Client: The target is eukaryotic translation initiation factor 5A: MSDEEHHFESKADAGASKTFPQQAGTIRKNGYIVIKNRPCKVMEVSTSKTGKHGHAKCHFVGIDIFNGKKLEDIVPSSHNCDVPHVNRTDYQLIDISEDGFVSLLTETGNTKDDLRLPTDENLLSQIKDGFAEGKDLVVSVMSAMGEERICSLKDIGPKN

The starting minibinder is: MERALRRLYERLRRIFRRRRPRRKFQRLYRILERYFRRYEKSGDERDARRALRLIQILLRRLARDQ

Folding the sequences together gives this model.
């Protein structure tokens, strides 16, 4: 049992639970895995054995879901990997500031102002052009492991 | 468009003066005010549409909060 005072601050953060364990052999393409402390979407998984008595190993190729960088890892099939909790929340876009921040409206009427426009040029252009045209825009915000970004654009007609 | 938008804006302005809605509505109102003032200055119909959308949001949300 870990020391409560020293581990509980760290364990309380982990207990609010950024990740969960999953056996490497069960992680599939289009799932998620933590590589080098980064949340990644699994793009490729391959399995190999070494020699006739070798244990199976999984080779993961992932893309960091925030910065888009390719990361790889090799893990014994029977070992646990960390898998990030990945959440998506939709918000109505109500403002784009001159410094590149957006104002997003929640269902409760609260305003979320702490996100920047995305760095993906296609998505950025779609958001800026649609907003400039006065369209009703809904963006999806992806969150994992303490980070957030706008990950997609929905063009949903009038609602409450 | 301009006359109808101005009447709706003045309606909201009176509501905000009289009822003093919560801080989250004050923020939306300030964003609305910015787009309304831009429309007044430029005549750009896109700013009028943004202002109108915000008015609709505020009226709907204020009615629910009552």

Consultant: All structures and outcomes here are computed, with each mutation judged by comparing predicted interfaces rather than by measurement.

Client: What does K41R do in the binder's second helix?

Consultant: The design ranks about the same as the start. The start has no reliable placement on the target, and Arg41, which keeps lysine's positive charge, finds no lasting contact.

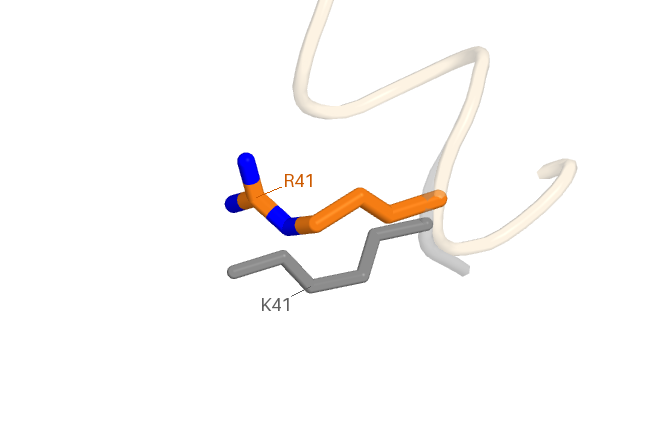
K41R, with the old side chain gray and the new one orange; target residues appear blue in these close-ups, though none is near enough here. Throughout, dashed lines are the polar contacts of just the one model drawn; only those that persist from model to model count as bonds in the text.

Client: And R34H, in the same helix?

Consultant: The ranking hardly moves. Histidine is shorter and mostly uncharged, and His34 has no consistent partner on the target.

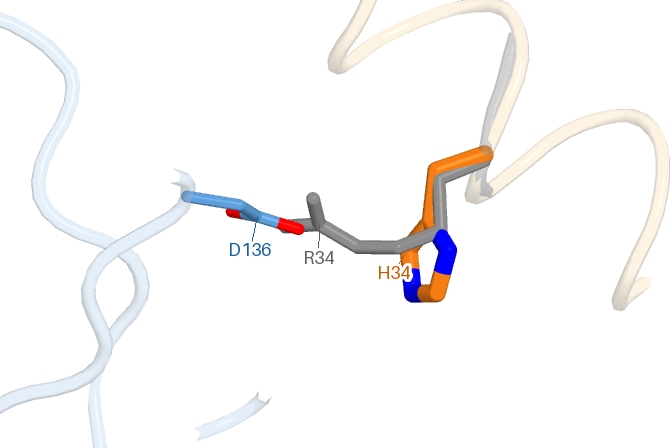
R34H, with the target's Asp136.

Client: What about L28P in the second helix, with R49E and L54V in the third?

Consultant: That ranks worse, with no dependable pose to explain why. Proline tends to break helices and valine suits them less than leucine, so the fold may suffer, but no mutation can be singled out.

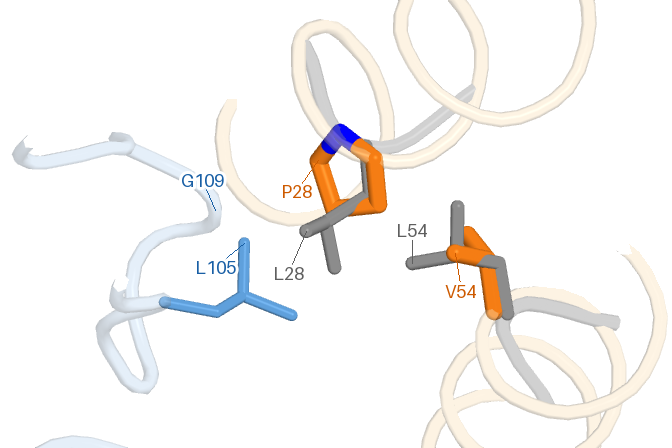
L28P and L54V, with the target's Leu105 and Gly109.

Client: How do R46G and R49M fare?

Consultant: They rank worse. The third helix loses positive charge and gains a flexible glycine, but the placement is too uncertain to say whether either matters.

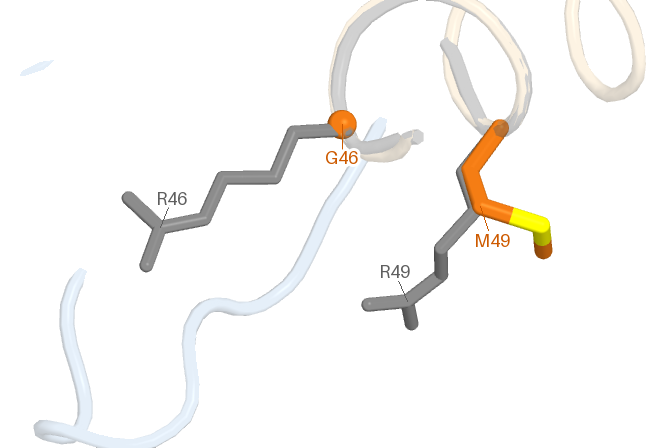
R49M and R46G, with no target residue close enough to draw.

Client: And R49N alone?

Consultant: It ranks level with the parent, which is still the starting design. The small, neutral Asn49 holds no stable contact, so the charge here seems dispensable in this background.

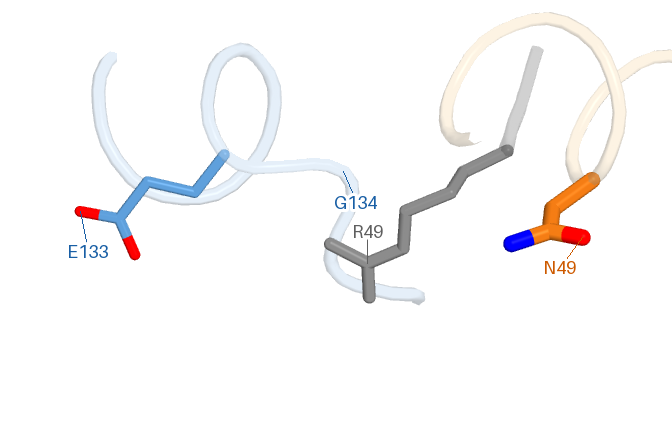
R49N, with the target's Glu133 and Gly134.

Client: What happens with K24T, R50M and R64N?

Consultant: The design ranks worse. Each mutation removes a positive charge, from the second or third helix, but without a settled pose I cannot trace the loss to a contact.

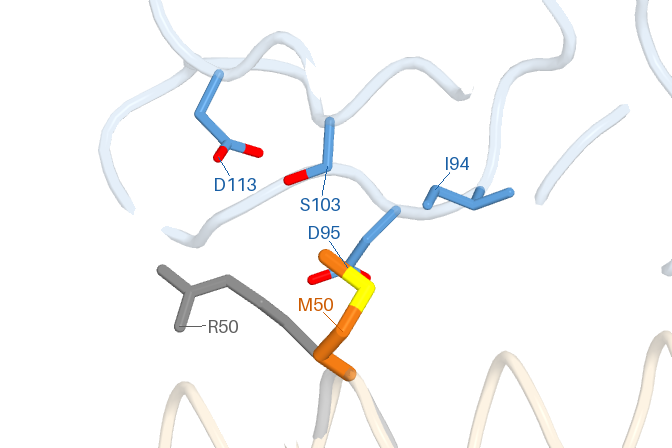
R50M, with the target's Ile94, Asp95, Ser103 and Asp113.

Client: Suppose the third helix takes R50L and R61L?

Consultant: The result is worse than the parent. Leucine offers hydrophobic surface in place of arginine's charge and hydrogen bonds, yet no trustworthy interface emerges.

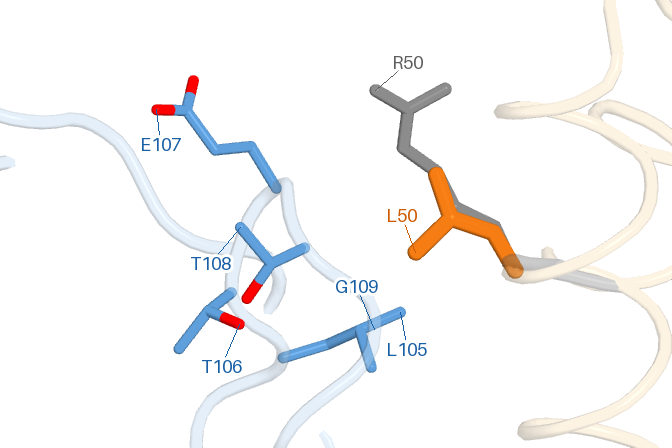
R50L, with the target's Leu105 through Gly109.

Client: How about R53V, L54E and R64N?

Consultant: This combination also ranks worse. The third helix becomes less positive and trades a hydrophobic leucine for an acid, though the uncertain pose leaves the cause open.

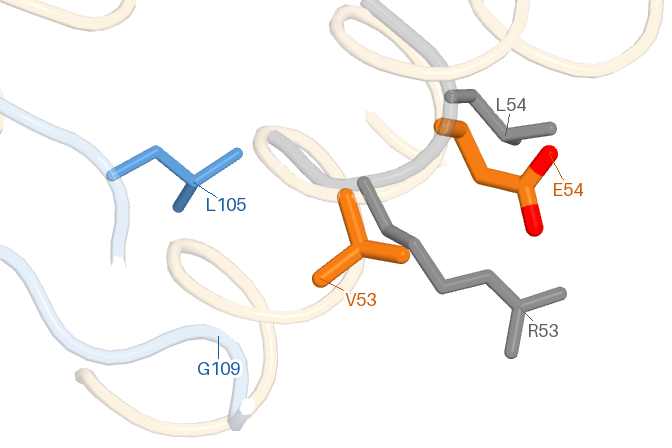
R53V and L54E, with the target's Leu105 and Gly109.

Client: What do L28M and R53K give?

Consultant: Essentially no change in rank. Position 28 stays hydrophobic, position 53 stays positive, and the binder still has no clear docking position.

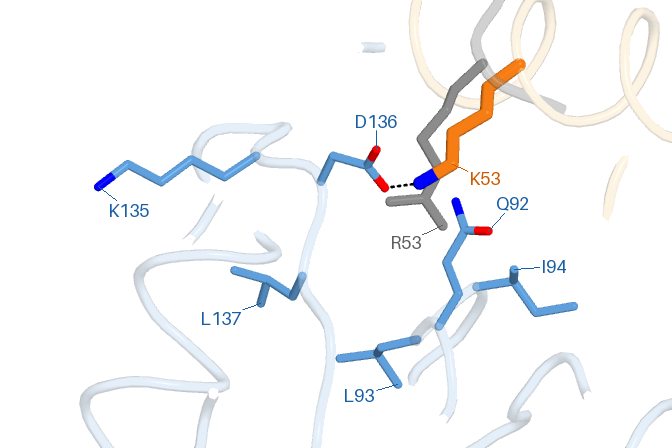
R53K, with target residues including Ile94, Lys135 and Asp136.

Client: And Y35K, in the second helix?

Consultant: On its own it ranks worse. A flexible, charged chain replaces an aromatic ring, which suggests the tyrosine is useful, although no reliable contacts show how.

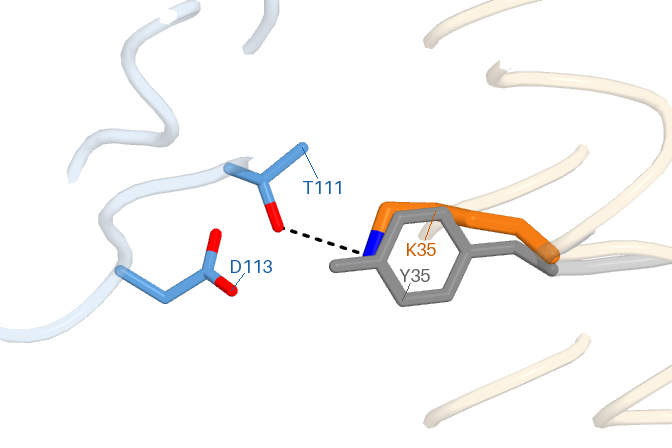
Y35K, with the target's Thr111 and Asp113.

Client: What about L54F with R64Y?

Consultant: The pair ranks worse. Both add aromatic bulk to the third helix, and with the pose unresolved, contacts offer no explanation.

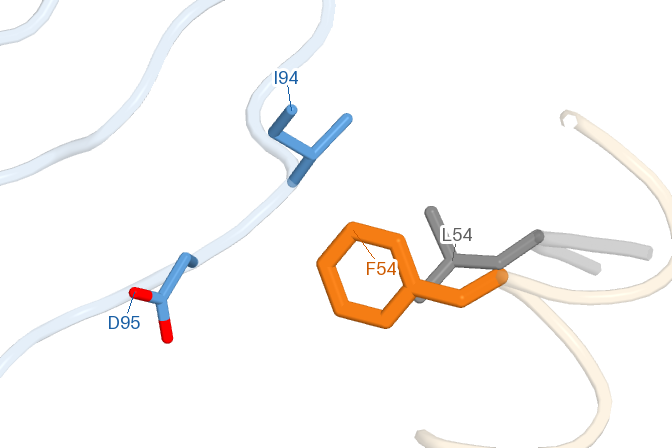
L54F, with the target's Ile94 and Asp95.

Client: How do L28I and R61M compare with the parent?

Consultant: They rank better, and this design becomes the parent. The binder now has a defined pose, in which its Met61 rests against the target's Gly109 and its Ile28 grazes the target's Ile94, Leu105, Gly109 and Thr111. Glycine leaves its backbone exposed, which may suit a pliable, nonpolar methionine. Still, neither mutation is tested alone, and leucine at 61 was part of a worse design, so hydrophobicity may not be the whole reason.

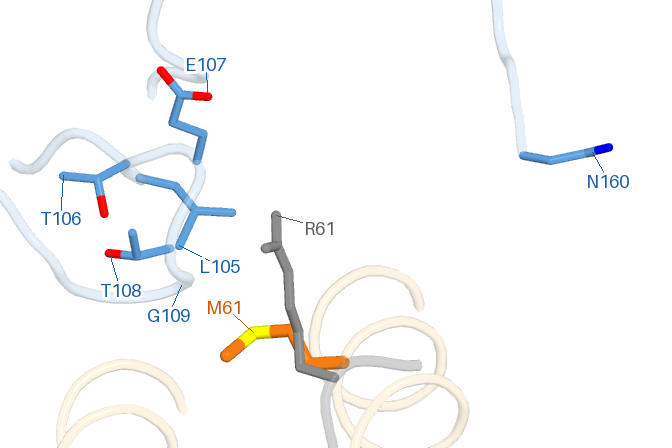
R61M, with the target's Leu105 through Gly109 and Asn160.

Client: On that parent, what do R27H, I31L and I57L do?

Consultant: The design ranks far worse, and the pose becomes unreliable. In the parent's second helix, Arg27 lies against the target's Thr111 and forms a salt bridge with its Asp113, while Ile31 presses on the target's Ile94 and Asp95. In the third helix, the binder's Ile57 brushes the target's Ile94 and Leu105. Leucine branches differently from isoleucine and may fit this strand surface poorly, but the histidine could also contribute.

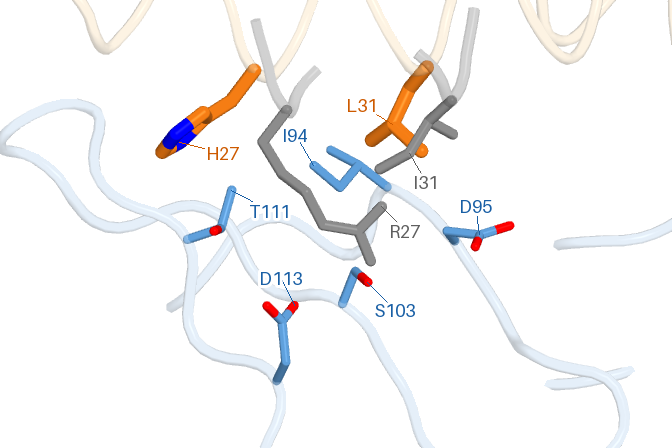
R27H and I31L, with the target's Ile94, Asp95, Ser103, Thr111 and Asp113.

Client: And R50M by itself?

Consultant: It ranks far worse, and the binder loses its defined placement. The parent's Arg50 sits against the target's helical Phe131 and Ala132 and hydrogen-bonds to their backbone. Methionine's side chain cannot donate such bonds, so I infer that this spot needs a polar donor. That agrees with the earlier worse designs carrying methionine or leucine here, although those had other mutations too.

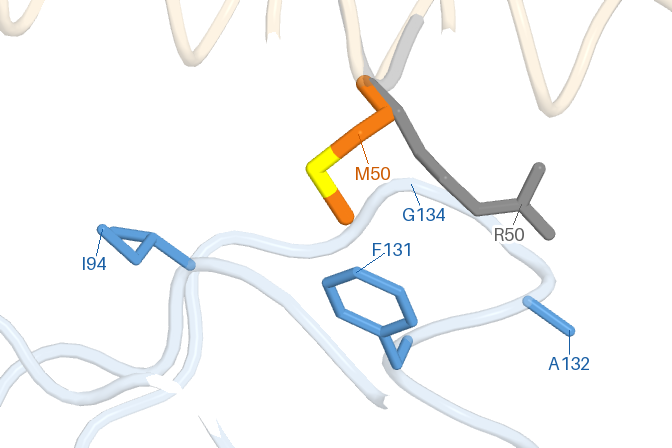
R50M, with the target's Ile94, Phe131, Ala132 and Gly134.

Client: What does R60A do in the third helix?

Consultant: It ranks better and joins L28I and R61M in the parent. Neither Arg60 nor Ala60 keeps a contact with the target, so the gain has no direct explanation. Elsewhere, the binder's Arg50 gains packing against the target's Gly134. Alanine favors helices and thins out the binder's crowded positive charge, which might help indirectly.

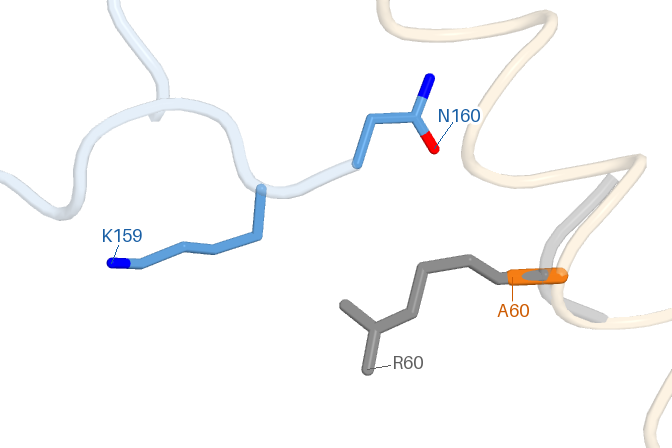
R60A, with the target's Lys159 and Asn160.

Client: What about R27E, R46G and R50N together?

Consultant: This design ranks far better, and all the mutations are kept. The parent's Arg50 hydrogen-bonds to the target backbone at Phe131 and Lys135. The shorter Asn50 retains the bond and packing at Phe131, consistent with the need for a donor. The binder's Arg46 lies against the target's Glu133, whereas Gly46 only skims Ala132 through Gly134. The binder's Glu27 gives up the salt bridge to the target's Asp113 and just grazes Thr111, so that bridge is evidently not essential.

Meanwhile, the binder's Arg49 gains packing on the target's Gly134, and its Arg53 gains hydrogen bonds to the backbone of Gly134 and Lys135. Smaller residues at 46 and 50 may let these arginines reach the loop, but no mutation can take the credit alone.

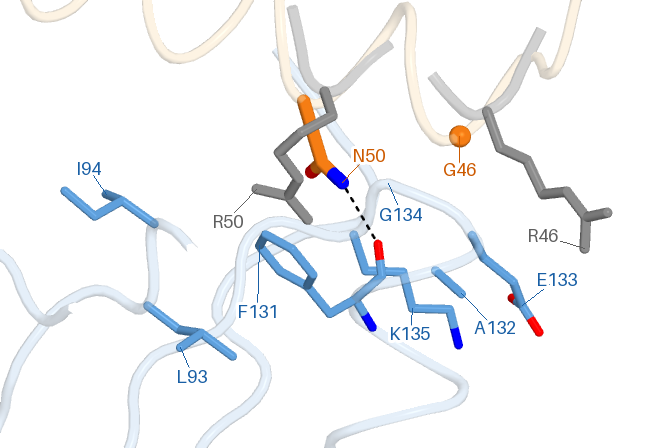
R50N and R46G, with the target's Leu93, Ile94 and Phe131 through Lys135.

Client: Which design is best overall?

Consultant: That last one, carrying R27E, L28I, R46G, R50N, R60A and R61M. It ranks far better than the start and has a confident predicted interface, though whether it really binds is unknown.

Its sequence is: MERALRRLYERLRRIFRRRRPRRKFQEIYRILERYFRRYEKSGDEGDARNALRLIQILLAMLARDQ

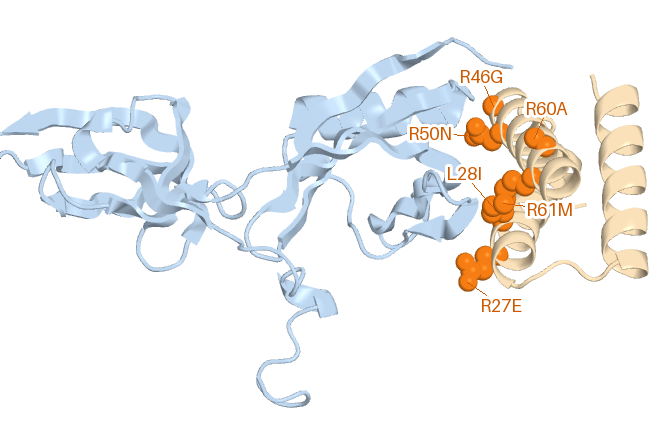
The final complex, with the target pale blue, the binder pale orange and the side chains that differ from the start as orange spheres.

Client: So what does this target want from a binder?

Consultant: The predictions favor nonpolar packing bordered by hydrogen bonds, supplied by the second and third helices. For packing, the binder's Ile31 and Leu54 cover the target's Ile94, Ile57 meets its Leu105, and Met61 meets its Gly109.

Around the target's Asp95, the models favor a positive residue and a polar aromatic. The binder's Arg34 forms a salt bridge with that aspartate, while Tyr35 hydrogen-bonds to it and packs against both it and the target's Phe131.

Exposed target backbone appears to call for donors: the binder's Lys24 bonds to Thr108, Arg49 to Glu133, Asn50 to Phe131, and Arg53 to Gly134 and Lys135. Arg53 also pairs with the target's Asp136, while Arg49 has a possible drawback in the nearby like charge of the target's Lys159. Most of these roles are read from the final model rather than isolated by mutation.

The clearest things to avoid are methionine at binder position 50, lysine at 35 and, less strongly, the idle arginine at 60. Changes to the nonpolar residues at 31, 54 and 57 also deserve caution, though they ranked worse only alongside other mutations.